Nanobody substitutions against an HTH asnC-type domain-containing protein

The target was an HTH asnC-type domain-containing protein from Xanthomonadaceae.

Target sequence: MKALDEIDRKLIALLQDDARMPVSTLAKRVELSRSAVQERLARLEAGGVISQYTVRLGKTDSSVQAWLMINHAEGFTCDDVIDLLRSLPAIRLCHSLAGDVDLLALVESPSPAGLADVRERILLHRSVASVTTAVVLRTLFDRS

Starting nanobody, numbered sequentially along the chain: EVQLVESGGGLVQAGGSLRLSCVASGITISNDKLAWYRQPPGNERDWVATILHGGTEYADSVKGRFTVSRDNAKNTLYLQMNSLEPEDTATYYCWDQNHKIWGQGTLVTVSS

Here is the predicted structure of the unmutated complex.
Amino acid sequence: MKALDEIDRKLIALLQDDARMPVSTLAKRVELSRSAVQERLARLEAGGVISQYTVRLGKTDSSVQAWLMINHAEGFTCDDVIDLLRSLPAIRLCHSLAGDVDLLALVESPSPAGLADVRERILLHRSVASVTTAVVLRTLFDRS
Amino acid sequence: EVQLVESGGGLVQAGGSLRLSCVASGITISNDKLAWYRQPPGNERDWVATILHGGTEYADSVKGRFTVSRDNAKNTLYLQMNSLEPEDTATYYCWDQNHKIWGQGTLVTVSS
């Protein structure tokens, strides 16, 4: 894939702000024809620079968000638990970390009971030694 | 003193059944992550089953034949072993993950 040029970066920035921006508006903003913009977007999508389009849902007053800090039992790695973690849709994000904590998982649930269920399901797994929960009190900002 | 004591092991014919018990003293195990392990003669200790609250998980080699359970009133962990095979011959240990203690083991021998 050839390197991104300035116009590609501007198109990406506009779509990160409003993924439903019409091609005609994108074209005006980057001073190109609609067809030239469509060709660039197709290339960015085909090359994997734009990997997917998705939605971010609003939160309810009862919803809960928490980070789970997970440590492996002796002799295990993330490979031993990853199938379980992938199977839990409440887990929105999971990182393998260097340092004292092995995995960091973001859980979003409509209820505290749902959070507790996810935590217990993970802790039950033979490869997991501990799970520490850090409930999000509020999100100060989010640029993701 | 804090300890886990296994019992119920013995000699059984292939196809038979045994129930192992693990009685805890000096601690309450009702909220703990508990497990059974086994050590076949001359081999390493292998995981058999885990229980946490009402959830259970089993090694593939024992699924459908073994059932782990506990009785909180008796502070006791159980392993019901059905359809025993000679490959199940081992010393069986209970393990409390929260307190990080092992029992002393109970020998199960399955003859063909």
């Amino acid at each position: 894939m050839k390197a991104l040029d300035e116009i590609d970066r501007k198109l990406i920035a506009l779509l990160q702000d409003d993924a439903r921006m019409p091609v005609s508006t994108l074209a005006k903003r980057v001073e190109l024809s609609r067809s030239a913009v469509q060709e660039r977007l197709a290339r960015l999508e085909a090359g994997g620079v734009i990997s997917q389009y998705t939605v971010r849902l609003g939160k309810t007053d009862s919803s809960v968000q928490a980070w789970l800090m997970i440590n492996h039992a002796e002799g295990f790695t993330c490979d031993d638990v990853i199938d379980l973690l992938r199977s839990l849709p409440a887990i929105r994000l999971c990182h393998s970390l260097a340092g004292d904590v092995d995995l960091l998982a973001l859980v979003e649930s409509p209820s505290p009971a749902g959070l507790a269920d996810v935590r217990e399901r993970i802790l039950l797994h033979r490869s997991v030694a501990s799970v520490t929960t850090a409930v999000v009190l509020r999100t100060l900002f989010d640029r993701s | 003193e804090v300890q886990l004591v296994e019992s119920g092991g013995g000699l059984v014919q292939a196809g038979g059944s045994l129930r192992l018990s693990c009685v805890a003293s000096g601690i309450t195990i009702s909220n703990d992550k508990l497990a059974w392990y086994r050590q076949p003669p001359g081999n390493e200790r292998d995981w058999v089953a885990t229980i946490l609250h009402g959830g259970t998980e089993y090694a593939d080699s024992v699924k459908g034949r073994f059932t782990v359970s506990r009785d909180n009133a008796k502070n006791t962990l159980y392993l019901q072993m059905n359809s025993l095979e000679p490959e199940d011959t081992a010393t069986y240990y209970c393990w409390d993950q929260n307190h990080k203690i092992w029992g002393q083991g109970t020998l199960v021998t399955v003859s063909s």

All structures and binding outcomes described here were predicted by computer, and none was measured.

1. The first round paired L52W with E57D in the binder's CDR2, and predicted binding was reduced. L52 had rested against target L123 and L124, while E57 had touched target H125 and hydrogen-bonded to the backbone of target R126. The variant could not be placed reliably, so the cause was unclear, and the starting design remained the incumbent.

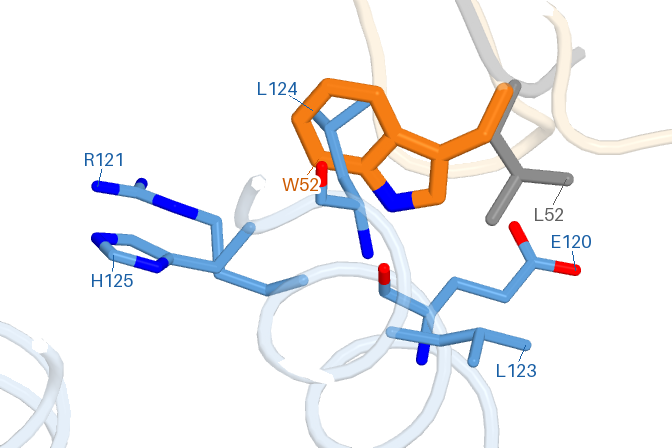
L52W overlaid on the earlier pose, with the old side chain gray, the new one orange, and target E120, R121 and L123 to H125 blue. These views use one predicted model apiece and draw its polar contacts as dashes; the text goes by what most predictions agree on, which may be fewer bonds.

2. With W95R, N98Q and H99N in CDR3, the binder outperformed the incumbent in silico and replaced it. Positions 95 and 99 had no stable contact before or after, and Q98 only grazed target A129. The gains lay in the framework, where Y37 now met target E74 and hydrogen-bonded to its backbone, and W47 reached target F76. This suggested an indirect benefit, attributable to no single substitution.

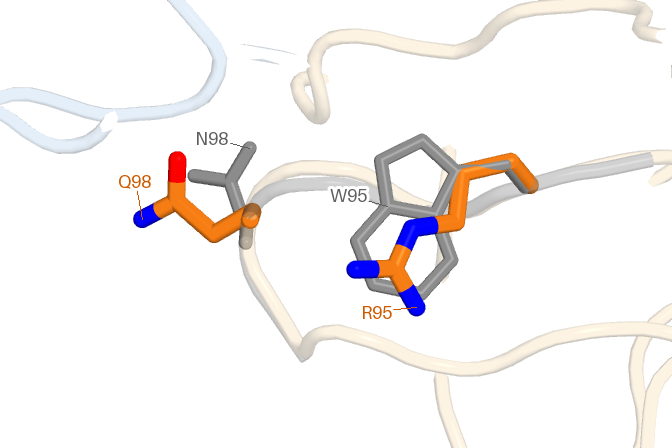
N98Q and W95R, with the old binder overlaid on the new pose and no target residue near enough to draw.

3. Together, H53Y, E57L and Y58V weakened the modelled interaction and were discarded. H53 had hydrogen-bonded to target E120 and E57 to the backbone of target R126, which Y58 brushed. No dependable pose emerged, although leucine's inability to form side-chain hydrogen bonds may have contributed.

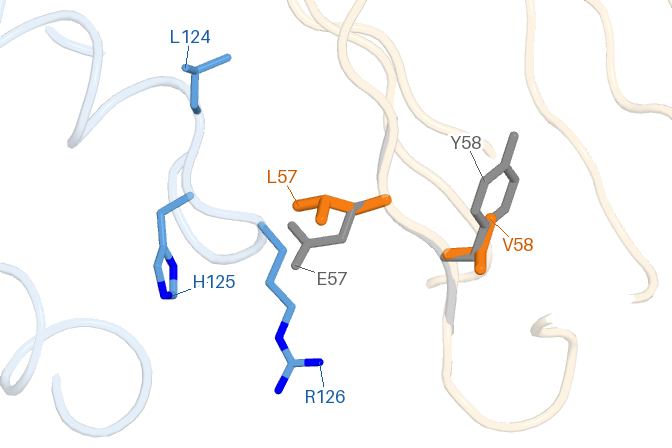
E57L and Y58V beside target L124, H125 and R126.

4. E57D alone improved predicted binding and was carried forward. Aspartate stayed against target R126 but exchanged glutamate's hydrogen bond to the backbone for a salt bridge. The shorter side chain apparently placed its charge better, even though binder K63 now lay near the like-charged arginine. In hindsight, this pointed to L52W as the likelier liability in round 1.

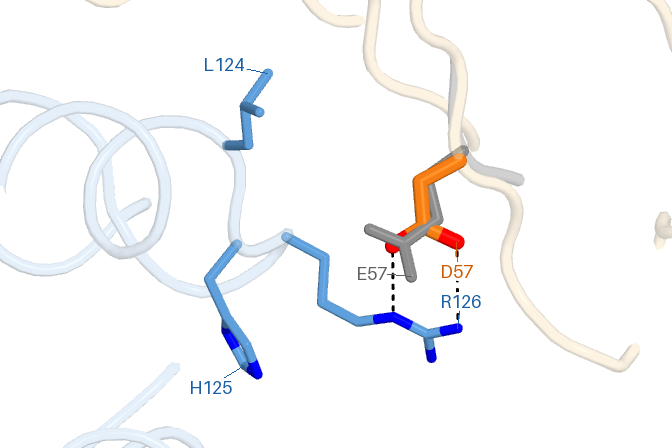
E57D beside target L124, H125 and R126.

5. A variant carrying K33R, D57E and Y58R greatly underperformed in silico and was dropped. K33, in CDR1, had hydrogen-bonded to the backbones of target L123, H125 and V128; arginine added packing but missed H125. Position 57 lost its salt bridge to target R126, and position 58 its main-chain hydrogen bond to that residue. Binder L52 also left target L123. New contacts from binder R95 to target E74 and binder Q97 to target A73 evidently did not compensate.

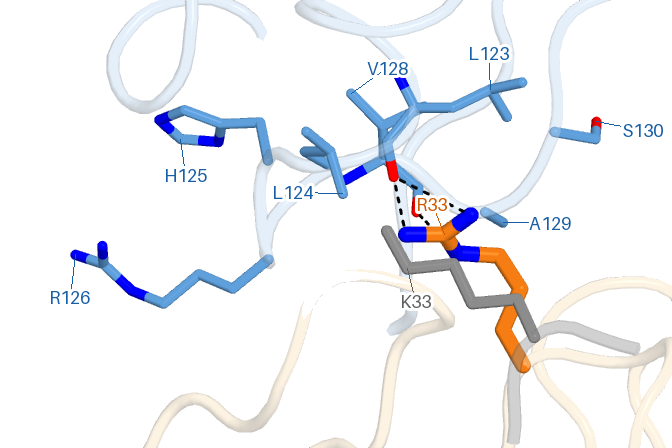
K33R among target L123 to R126 and V128 to S130.

6. The modelled interaction grew stronger with Y58N and Q97F, and both joined the incumbent. Q97 had leaned on target A129, whereas phenylalanine covered target A73 as well, and binder R95 gained a salt bridge to target E74. N58 preserved the main-chain hydrogen bond to target R126. A flat nonpolar ring plausibly suited the alanine methyl groups, though this round did not separate the two substitutions.

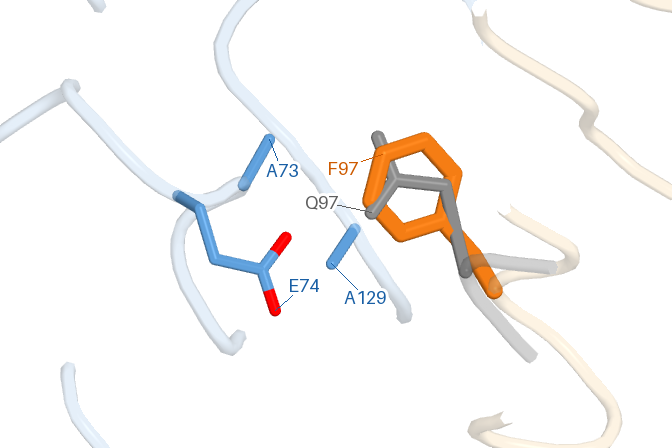
Q97F with target A73, E74 and A129.

7. Combining K33R, L52V and R95Q sharply reduced predicted binding, so the incumbent stood. The replaced residues had supplied hydrogen bonds to the target backbone, nonpolar contact with target L123 and L124, and the salt bridge to target E74. Without a trustworthy pose, the loss could not be apportioned among them.

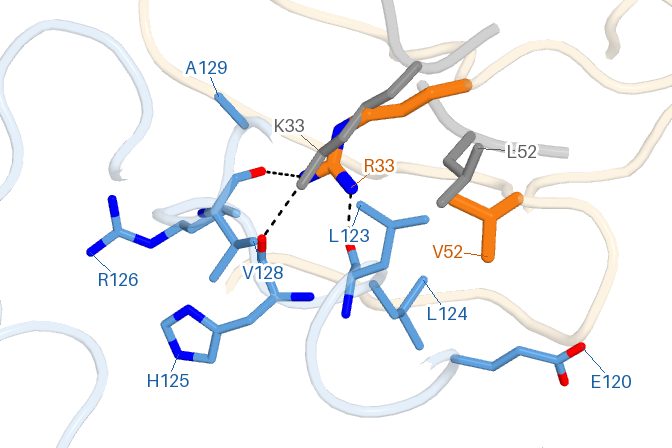
K33R and L52V near target E120, L123 to R126, V128 and A129.

8. N58D left predicted binding essentially unchanged and was not adopted. The main-chain hydrogen bond to target R126 gave way to a glancing contact, and no salt bridge formed. A further negative charge near that arginine seemed to offer little by itself.

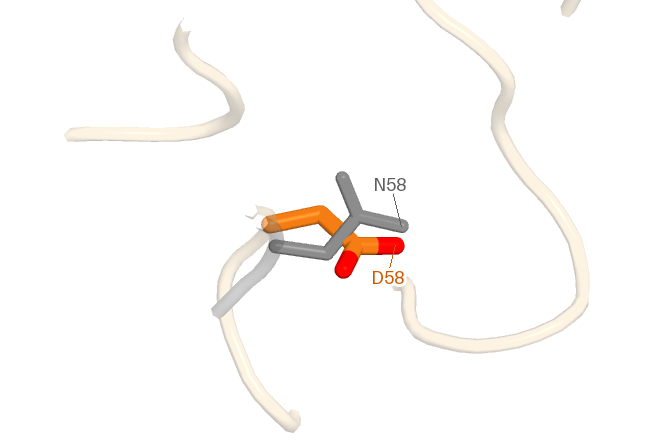
N58D, with no target residue near enough to draw.

9. F97K was expected to hurt binding severely, and phenylalanine stayed. Its ring had lain across target A73 and A129, whereas the lysine variant had no reliable placement. A flexible, charged side chain was probably a poor partner for these nonpolar residues.

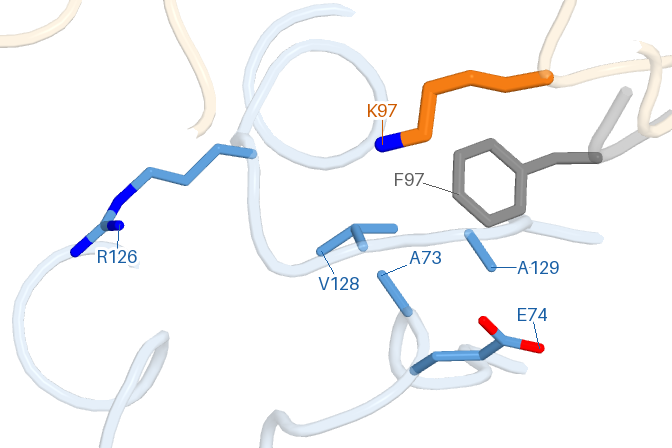
F97K with target A73, E74, R126, V128 and A129.

10. At the same position, F97S made the modelled interaction much weaker and was set aside. The pose was again uncertain, but small, polar serine presumably could not span target A73 and A129 as the ring had.

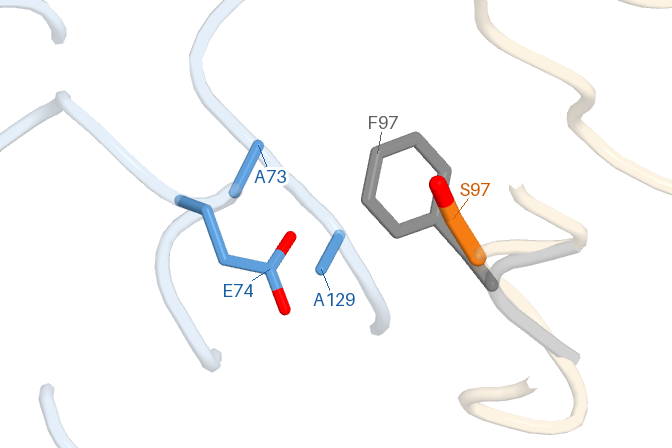
F97S overlaid on the earlier pose, with target A73, E74 and A129.

11. The R95Y variant underperformed the incumbent by a wide margin in silico and was not kept. Arginine had paired with target E74, while tyrosine found no lasting partner. Binder R45 formed a salt bridge to E74 instead, which suggested that the source of the positive charge mattered.

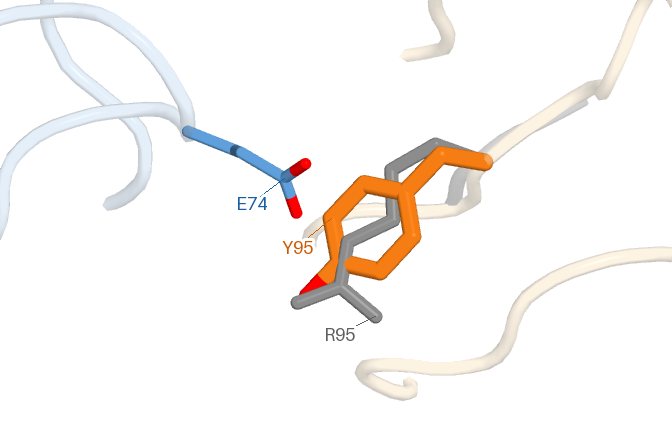
R95Y beside target E74.

12. Under K33G, D57M and R95Q, predicted binding fell steeply, and the incumbent was retained. The substitutions removed the amine that bonded to the target backbone and the charges that paired with target R126 and E74. No credible pose remained, and any of these losses could have contributed.

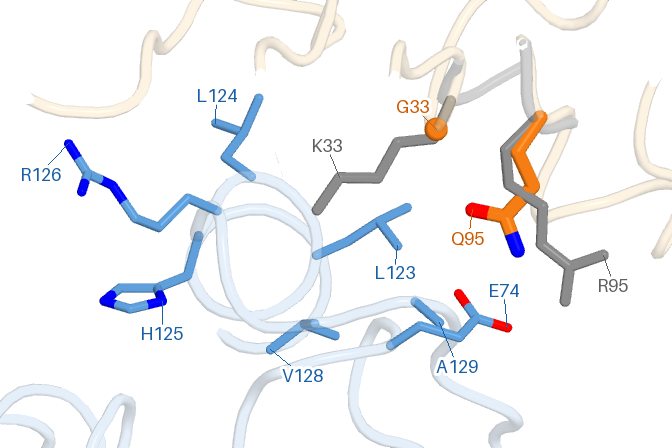
K33G and R95Q overlaid on the earlier pose, with target E74, L123 to R126, V128 and A129.

13. G55W, in CDR2, was expected to help binding and entered the incumbent. Glycine had made no persistent contact, but tryptophan settled against target L124 and H125. The broad indole ring probably buried more surface next to the patch already held by binder L52.

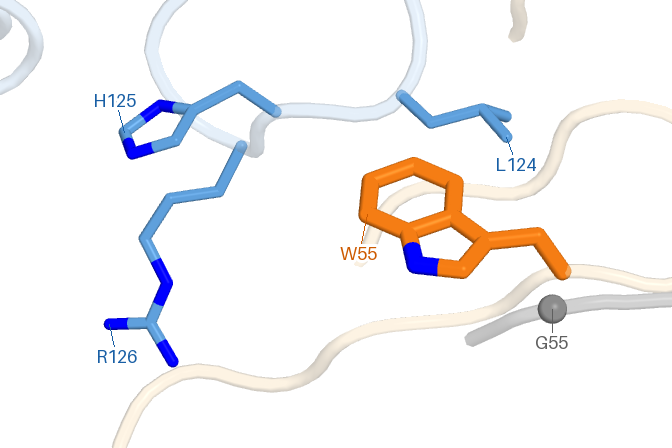
G55W beside target L124, H125 and R126.

14. The substitutions L52V, R95K and F97L greatly weakened the modelled interaction and were rejected. Each preserved the general chemistry of a residue that had engaged the target: L52 at the leucine pair, R95 at E74 and F97 at the alanines. The variant's position was unresolved, but reach or shape apparently mattered at one or more of these sites.

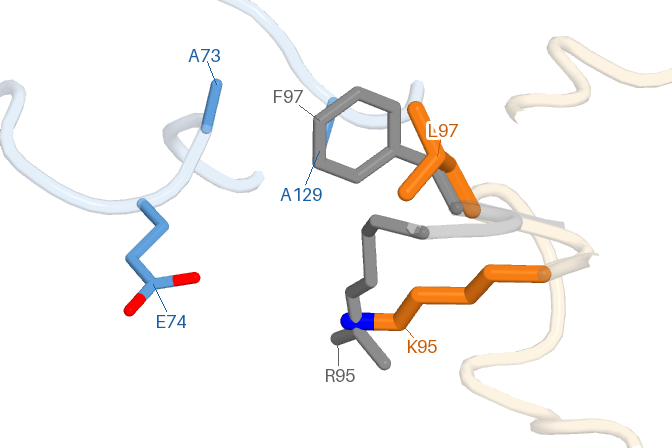
F97L and R95K with target A73, E74 and A129.

15. With F97W, predicted binding was heavily reduced, and the incumbent kept F97. No convincing arrangement replaced the contacts with target A73 and A129. Aromatic character alone therefore seemed insufficient, and the larger ring may not have fitted.

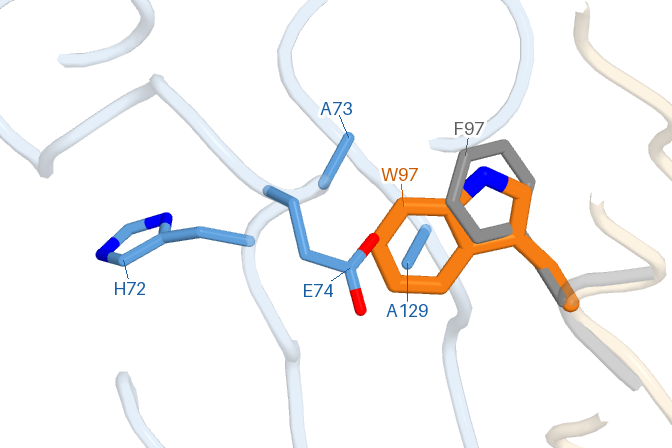
F97W overlaid on the earlier pose, with target H72, A73, E74 and A129.

16. A design with W55F and N58H performed about as well as the incumbent in silico and did not displace it. Phenylalanine held target L124 but gave up H125, suggesting that the leucine contact mattered more. Histidine retained the hydrogen bond to target R126, as was reasonable for a bond made by the binder's main chain.

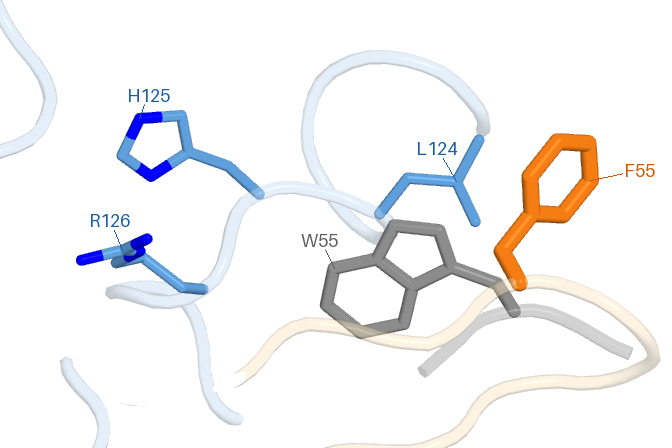
W55F beside target L124, H125 and R126.

17. R95W restored the starting residue, and the modelled interaction became far weaker, so arginine stayed. Tryptophan made no consistent contact in place of the salt bridge to target E74, and binder W55 slipped off target H125. This supported the inference that W95R had contributed in round 2, although the bridge appeared only later.

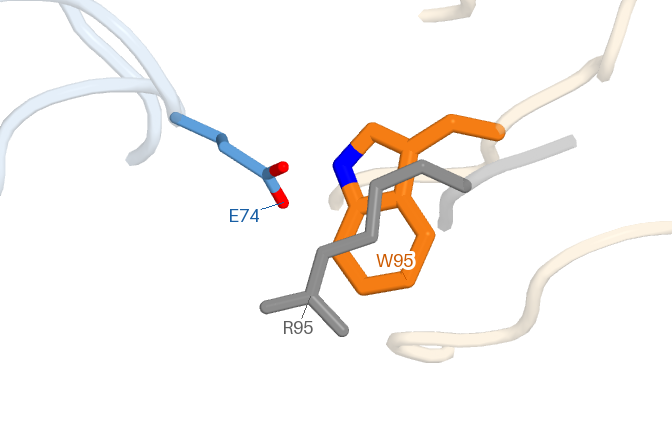
R95W beside target E74.

The best design was the incumbent from round 13, carrying G55W, E57D, Y58N, W95R, Q97F, N98Q and H99N. It far outperformed the starting nanobody in silico, and its interface was predicted with confidence.

Final sequence: EVQLVESGGGLVQAGGSLRLSCVASGITISNDKLAWYRQPPGNERDWVATILHGWTDNADSVKGRFTVSRDNAKNTLYLQMNSLEPEDTATYYCRDFQNKIWGQGTLVTVSS

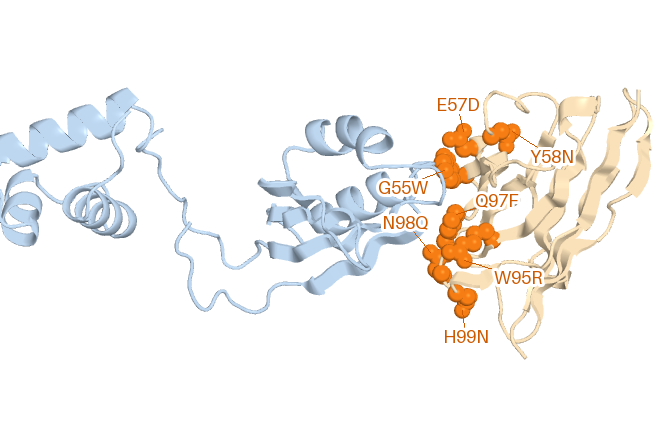
The whole final complex, with the target pale blue, the binder pale orange and the side chains that differ from the start as orange spheres.

The predictions favored a binder that met two charged target loop residues with well-placed opposite charges: arginine at 95 for E74, and aspartate rather than glutamate at 57 for R126. They also favored nonpolar cover, with phenylalanine at 97 over target A73 and A129, and tryptophan, or apparently phenylalanine, at 55 against target L124. Binder L52 on the helical leucines and K33 on the adjoining target backbone looked worth preserving, though both were changed only in combinations. Framework Y37 and W102 lay against target E74, and W47 against target F76 and R126, but these were never varied.

Binder position 58, which bonded through its main chain, tolerated asparagine, aspartate or histidine. The predictions most clearly disfavored tyrosine or tryptophan at 95, and lysine, serine or tryptophan at 97.